The target is the competence protein TfoX from Bacteroidota.

Target sequence: MNQLDESGFIALTRMPNIGITLAEHLHEAGIKNPEEFRSIGSEKAFLRIQALMPDACLSQLYALEGAIQGIRWHSLDHGRKEELRFFYNQLNPSSL

Starting antibody Fv, with each chain numbered sequentially: VH: EVQLVESGGGLVQPGGSLRLSCAASGFTYRRYRDTWVRQAPGKGLEWIGYIFSSGGSTYYASWAKSRSTISRDTSKNTVYLQMGSLRAEDMAVYYCARRVAAGSDDVYAWGQGTTVTVSS VL: AIRMTQSPSSFSASTGDRVTITCQASESVYSLLSWYQQKPGKAPKLLIYYDDNLASGVPSRFSGSGSGTDFTLTISSLQPEDFATYYCAQDIFYNQPLIVFGGGTKVEIK

The predicted pose of the binder on its target:
């Protein structure tokens, strides 16, 4: 991992809800720093992660969105949670 | 850099079966997905199924589900395709492909293919 | 089932031409689109992944664009080595994981 990738990884882990594991998933998805992550958004980031981890869960999607907004995922607005749940359930219809 | 080599192709009889191997070399990735794709002469690419390294889950095209098994031997870094009840339309070049972390140079690496011919 | 319609199925072009190839999904779904180049007797080669990301070692004359149901591969100035067949591929996660390939586009020398 080069110096730019390492600093981008560390910066990701400093975002709310983003620990080492989720930062690794973001790097594996080609999302190397917070600026790229914010540009791509939570939904597209989640799709990329799911391409290698078919069991990625709804709480991870909430964690990604909260990180982008700079808040804990429990603090996400109800309407936004409903949008994310709808998105997630379309990918996993058996969970409805 | 990953390299994939398919083997096990050849001439088979209708109603017979095939067992193809895909040996991977060159690197170790924690998370990857191995895919089998085929291409009949003069035709396009057709997905058969894939297997995830995480949990070993397998998924198949609806047409392949009843007669195909994808498995792996992690100690040999090798993925297998077993397909029974072969027909003339199964004549094709069979490819394996590995999808790895997008931060690498190889998002999808492909083997050279192995040819299966079905005699009548 | 989701279908990918790739167009045109073939066409003739000259070196230096700007080439545009399209793929259309039968419905708007959440997917990750890739573009591949294939030459006779060879395995497919990845050009574009995640809709518009250029794969390592692929010349910058190749680009991908689009979203939703409509996706485009563009070659800004066709080179002699670009005469090949091109395929799009979507990873579809709706209902269950699966990959759907377009039917291919053969680019021939005029």
């Amino acid at each position: 991992m080069n110096q730019l990738d390492e600093s981008g990884f560390i910066a990701l882990t400093r975002m709310p809800n983003i620990g080492i594991t989720l930062a690794e998933h973001l790097h594996e998805a080609g999302i190397k720093n917070p600026e790229e992550f914010r540009s791509i958004g939570s939904e597209k980031a989640f799709l990329r992660i799911q391409a290698l981890m078919p069991d990625a869960c709804l709480s991870q999607l909430y964690a990604l969105e909260g990180a982008i907004q700079g808040i804990r995922w429990h603090s996400l607005d109800h309407g936004r949670k409903e949008e994310l749940r709808f998105f997630y359930n379309q990918l996993n219809p058996s969970s409805l | 850099e990953v390299q994939l080599v398919e083997s096990g192709g050849g001439l088979v009889q209708p109603g017979g079966s095939l067992r193809l191997s895909c040996a991977a070399s060159g690197f170790t990735y924690r998370r990857y997905r191995d895919t089998w794709v085929r291409q009949a002469p003069g035709k396009g690419l057709e997905w058969i199924g894939y297997i995830f390294s995480s949990g070993g889950s397998t998924y198949y095209a609806s047409w392949a589900k009843s007669r195909s098994t994808i498995s792996r031997d992690t100690s040999k870094n090798t993925v297998y395709l077993q397909m029974g009840s072969l027909r003339a339309e199964d004549m094709a070049v069979y490819y394996c492909a590995r999808r790895v972390a997008a931060g690498s140079d190889d998002v999808y690496a492909w083997g050279q293919g192995t040819t299966v011919t079905v005699s009548s | 089932a989701i279908r990918m319609t790739q167009s045109p199925s073939s066409f003739s072009a000259s070196t230096g031409d700007r080439v545009t190839i399209t793929c259309q999904a039968s419905e708007s779904v959440y997917s990750l689109l890739s573009w591949y180049q294939q030459k006779p007797g060879k395995a497919p080669k990845l050009l574009i992944y995640y809709d518009d990301n250029l794969a390592s070692g692929v010349p910058s004359r190749f680009s991908g664009s689009g979203s939703g149901t409509d996706f485009t591969l563009t070659i800004s100035s066709l080179q002699p080595e670009d005469f090949a067949t091109y395929y799009c591929a979507q990873d579809i996660f709706y209902n269950q994981p699966l990959i759907v390939f377009g039917g291919g586009t053969k680019v021939e020398i005029k």

All structures and binding changes here are computer predictions, not laboratory measurements.

## Step 1: Changes on both chains

Q: Heavy Arg31 forms a salt bridge with the target's Glu28, heavy Ala102 bonds to that residue's backbone, and light Tyr30 rests on target Leu47, Phe87, Gln90 and Leu91. What does heavy R31A + heavy A102S + light Y30I do?

A: The modelled interaction gets weaker. Ile30 keeps the tyrosine's partners and Ser102 adds a backbone hydrogen bond to target Gly30, but Ala31 cannot form the salt bridge. That loss is a plausible cause, though it is not isolated.

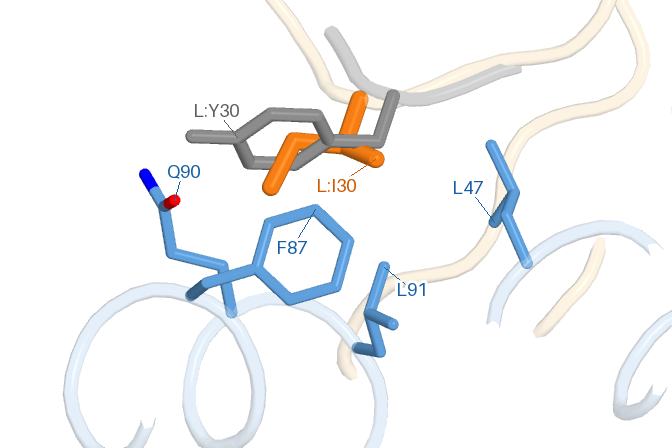
Light Y30I (old side chain gray, new orange) beside target Leu47, Phe87, Gln90 and Leu91 (blue). These views use one predicted model apiece and draw its polar contacts as dashes; the text counts only contacts that most of the models share.

## Step 2: Light CDR3

Q: Light Tyr94 lies against the target's Gln90, light Asn95 grazes it, and light Pro97 has no steady partner. How does Y94L + N95R + P97M fare?

A: It ranks better and becomes the current lead. Leu94 nestles among target Phe46, Leu47, Phe87 and Gln90, with a backbone hydrogen bond to Gln50. Arg95 bonds to the backbone of target Asn89, and Met97 reaches Pro54. Broader hydrophobic contact probably helps, but the three changes share the credit.

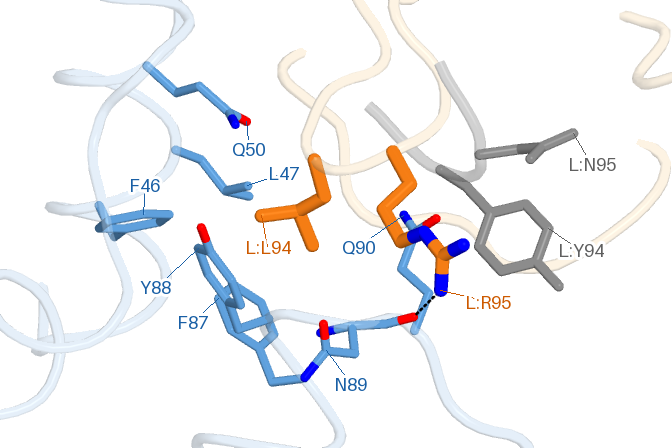
Light Y94L and N95R near target Phe46, Leu47, Phe87, Asn89 and Gln90.

## Step 3: Heavy CDR3

Q: Heavy Gly103 only brushes the target's His27 and Lys32. What happens with G103Y?

A: Predicted binding is about the same, so the current lead stays. The ring settles against target His27, a contact that apparently adds little.

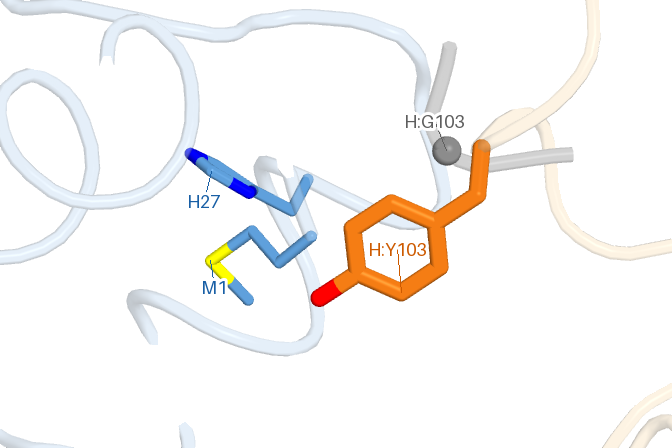
Heavy G103Y with target Met1 and His27.

## Step 4: Light CDR2

Q: Light Asp51 forms a salt bridge with the target's Lys44. What comes of D51S?

A: A large predicted loss, and the change is dropped. Ser51 has no steady partner and the pose shifts, with light Tyr30 leaving target Leu47 and light Leu32 leaving Arg48. The charge pair may help position the light chain along this helix.

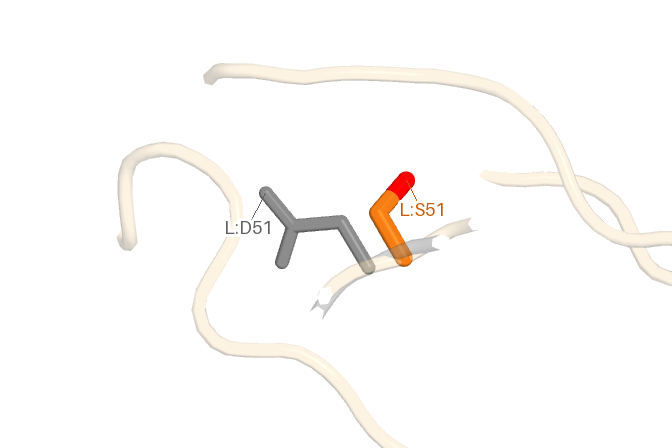
Light D51S, with no target residue close enough to draw.

## Step 5: Heavy CDR2

Q: Heavy Phe52 covers the target's Leu52 and Pro54. How does F52L compare?

A: It ranks worse and is set aside. The leucine keeps target Pro54 but misses target Leu52, and light CDR3 loses some contacts. The broader ring seems better able to span this nonpolar patch.

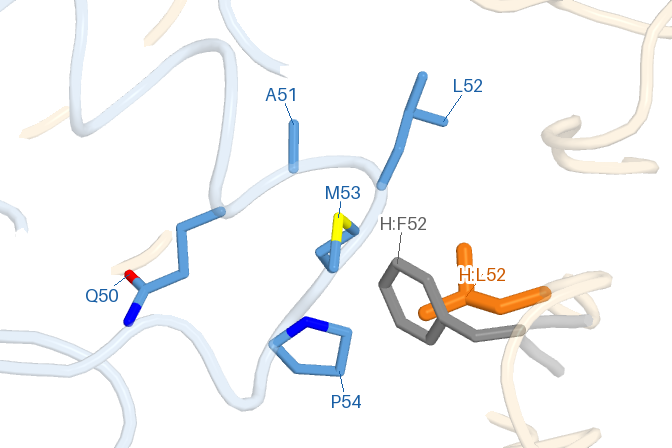
Heavy F52L facing target Ala51, Leu52, Met53 and Pro54.

## Step 6: Light CDR1

Q: Light Val29 makes no lasting contact with the target. What does V29R do?

A: The modelled interaction gets stronger, making this the current lead. Arg29 forms a salt bridge with target Glu43 and leans on Phe87. Its reach and charge likely outweigh the loss of light Tyr30's contact with target Leu47 and light Arg95's backbone-directed bond to Asn89.

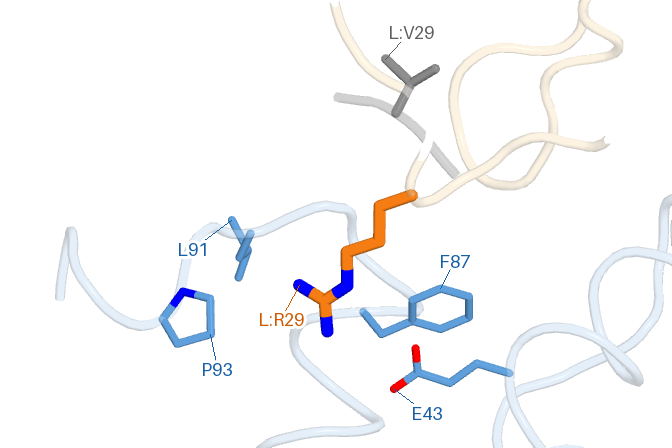
Light V29R near target Glu43 and Phe87.

## Step 7: Heavy position 52 again

Q: With light Arg29 in place, heavy Phe52 still sits on the target's Leu52 and Pro54. How does F52L fare now?

A: It is again predicted to be harmful, and Phe52 stays. Contact with target Leu52 disappears as before, which supports the idea that the ring's size matters.

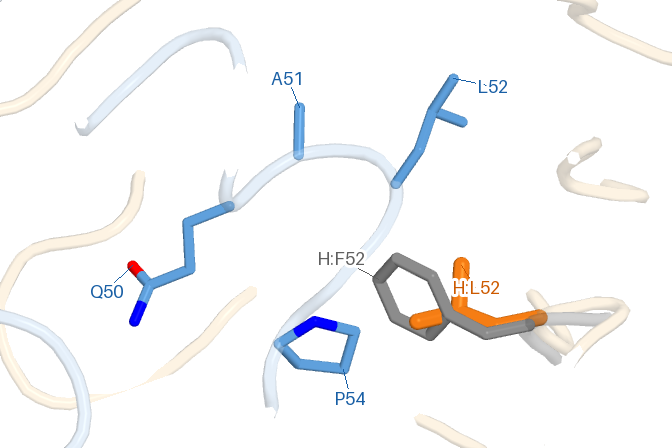
Heavy F52L beside target Gln50, Ala51, Leu52 and Pro54.

## Step 8: Heavy CDR1

Q: Heavy Arg33 just skims the target's Ala51 and Leu52. What follows from R33K?

A: Predicted binding is weaker, so the arginine remains. Lysine keeps the charge and the same faint touches, leaving the result unexplained by contacts.

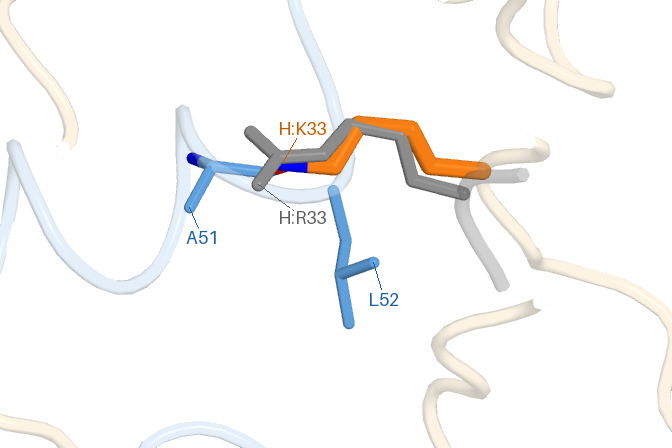
Heavy R33K with target Ala51 and Leu52.

## Step 9: Light position 53

Q: Light Asn53 hardly reaches the target's Arg48. What about N53Y?

A: This is a predicted gain and becomes the current lead. Tyr53 lies against target Arg48 and hydrogen-bonds to it, while light Tyr50 gains a bond to the backbone of target Ala29. Tyrosine probably suits the arginine by offering both a flat ring and a polar tip.

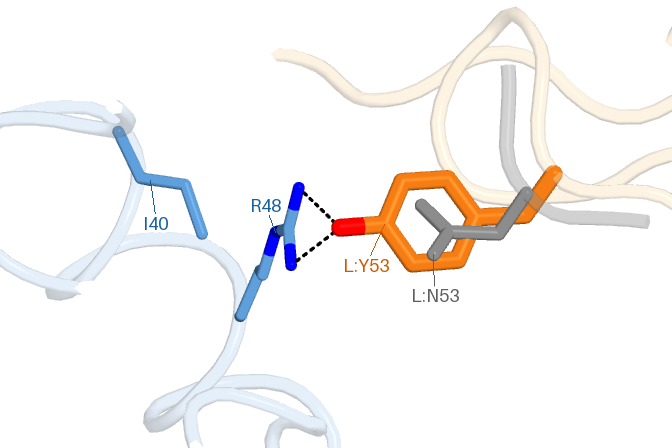
Light N53Y next to target Ile40 and Arg48.

## Step 10: Three loops

Q: Heavy Phe52 covers the target's Leu52 and Pro54, heavy Arg99 grazes Ala51 and Leu52, and light Asp51 now only brushes Lys44. What does heavy F52N + heavy R99K + light D51G do?

A: It ranks far worse and is discarded. Asn52 scarcely meets target Pro54, and Lys99 and Gly51 have no steady partners. Heavy Ser54 and Tyr59 also lose their hold on target Met53 and Pro54. Stripping this nonpolar patch is a likely cost, though any of the changes could contribute.

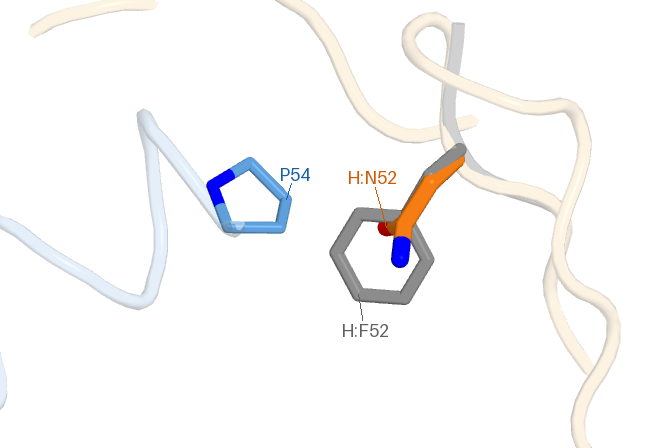
Heavy F52N near target Pro54.

## Step 11: Heavy position 32

Q: Heavy Tyr32 makes glancing contact with the target's Leu52. How does Y32F fare?

A: It is predicted to be harmless but no improvement, and is not kept. Phe32 makes the same light contact, so the hydroxyl seems to matter little.

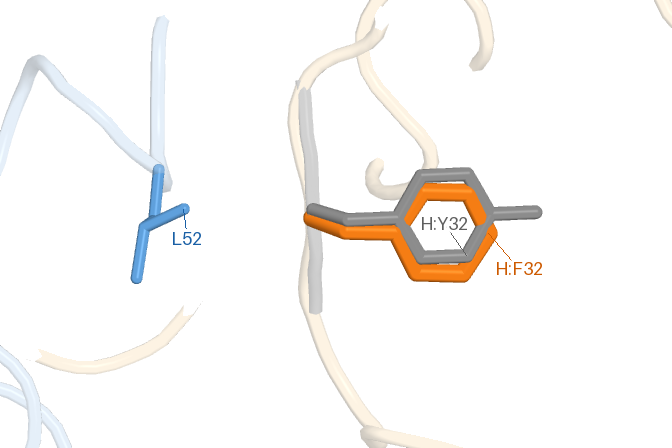
Heavy Y32F beside target Leu52.

## Step 12: Heavy CDR2 and light CDR1

Q: Heavy Tyr59 rests on the target's Pro54, light Arg29 engages Glu43 and Phe87, and light Leu32 meets Leu47 and Arg48. What comes of heavy Y59K + light R29Q + light L32M?

A: The modelled interaction gets weaker, and the current lead holds. Lys59 and Gln29 find no steady partners, while Met32 keeps only target Arg48. The lost salt bridge and reduced nonpolar contact may both count.

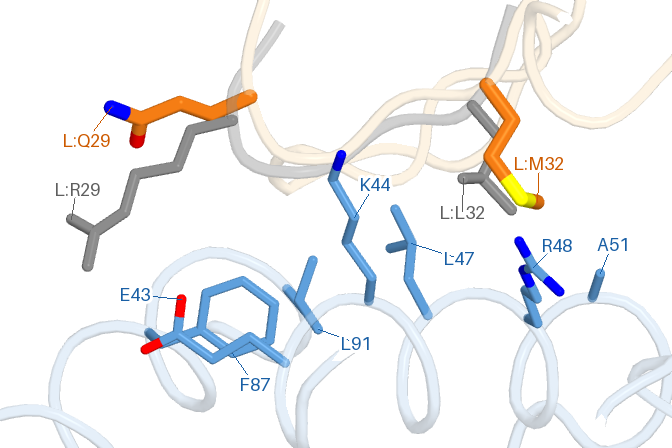
Light L32M and R29Q with target Glu43, Leu47, Arg48 and Phe87.

## Step 13: Heavy position 54

Q: Heavy Ser54 sits against the target's Met53. What happens with S54V?

A: The ranking is essentially unchanged, so serine stays. Valine meets the same methionine, and its greater hydrophobicity brings no evident advantage.

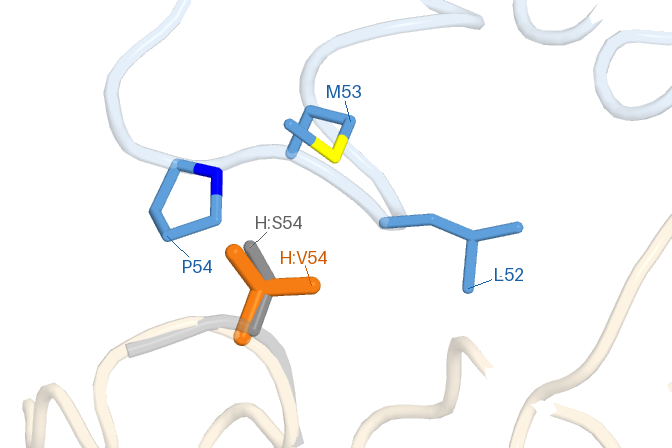
Heavy S54V near target Leu52, Met53 and Pro54.

## Step 14: Light position 97

Q: Light Met97 touches the target's Pro54. What does M97T do?

A: The result is a predicted loss, and methionine is retained. Thr97 has no steady contact, and light Phe93 and Leu94 both let go of target Leu47. Methionine's length probably reaches the proline and helps seat the loop.

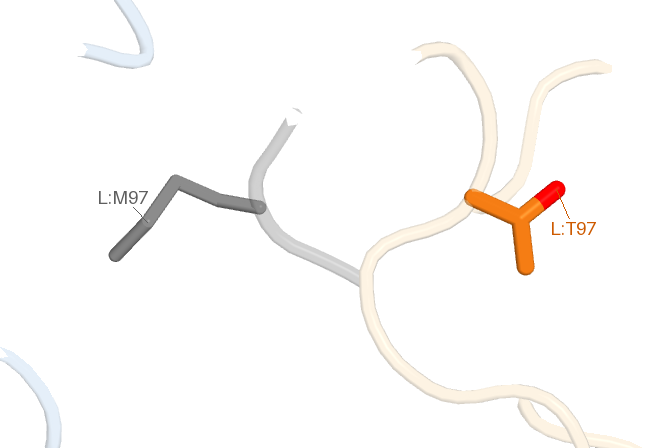
Light M97T, with no target residue near enough to draw.

## Step 15: Light position 29

Q: Light Arg29 pairs with the target's Glu43 and leans on Phe87. How does R29M compare?

A: Predicted binding is weaker, so Arg29 stays. Methionine holds neither partner, like valine and glutamine before it. Length alone seems insufficient, pointing to the positive charge.

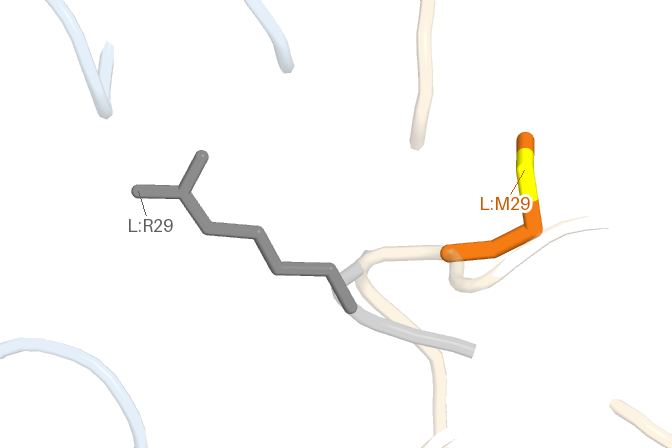
Light R29M, with no target residue in drawing range.

## Step 16: Light position 95

Q: Light Arg95 lies against the target's Asn89 and hydrogen-bonds to it. What about R95L?

A: It ranks worse and is not adopted. Leu95 only grazes target Tyr88, Asn89, Leu91 and Pro93, and light Phe93 loses its backbone bond to target Gln90. This site appears to prefer a long hydrogen-bond donor.

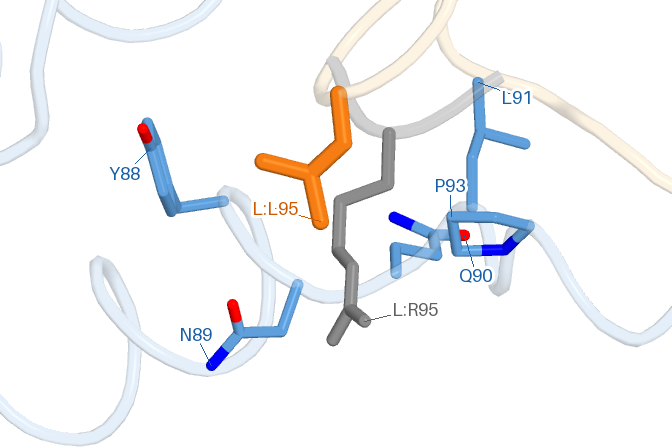
Light R95L among target Tyr88, Asn89, Gln90, Leu91 and Pro93.

## What the predictions favor

The best design comes from step 9 and carries light V29R + N53Y + Y94L + N95R + P97M. It ranks far better than the start, with a confidently predicted interface.

Final sequence: VH: EVQLVESGGGLVQPGGSLRLSCAASGFTYRRYRDTWVRQAPGKGLEWIGYIFSSGGSTYYASWAKSRSTISRDTSKNTVYLQMGSLRAEDMAVYYCARRVAAGSDDVYAWGQGTTVTVSS VL: AIRMTQSPSSFSASTGDRVTITCQASESRYSLLSWYQQKPGKAPKLLIYYDDYLASGVPSRFSGSGSGTDFTLTISSLQPEDFATYYCAQDIFLRQMLIVFGGGTKVEIK

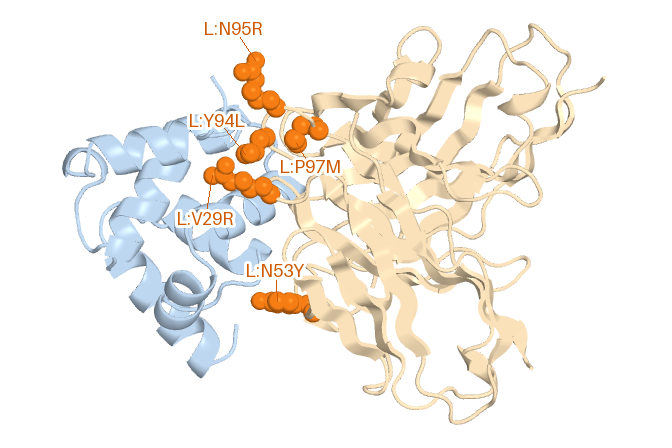
The final complex, with the target pale blue, the binder pale orange and the changed side chains as orange spheres.

The predictions favor hydrophobic cover on two target patches. Light Tyr30, Leu32, Phe93 and Leu94 together cover the one around Phe46, Leu47 and Phe87. The other, target Leu52 to Pro54, takes an aromatic ring at heavy 52 and a long nonpolar side chain at light 97, with heavy Tyr59 alongside.

Around these patches, they favor matched polar partners: light Arg29 for target Glu43, heavy Arg31 for Glu24 and Glu28, light Tyr53 for Arg48, and light Arg95 for Asn89. Light Asp51 and heavy Arg33 are also worth keeping, although their final contacts do not show why.

Avoid removing those charges or shrinking heavy 52 and light 97. Extra bulk at heavy 103 or more hydrophobicity at heavy 32 and 54 brings no predicted benefit.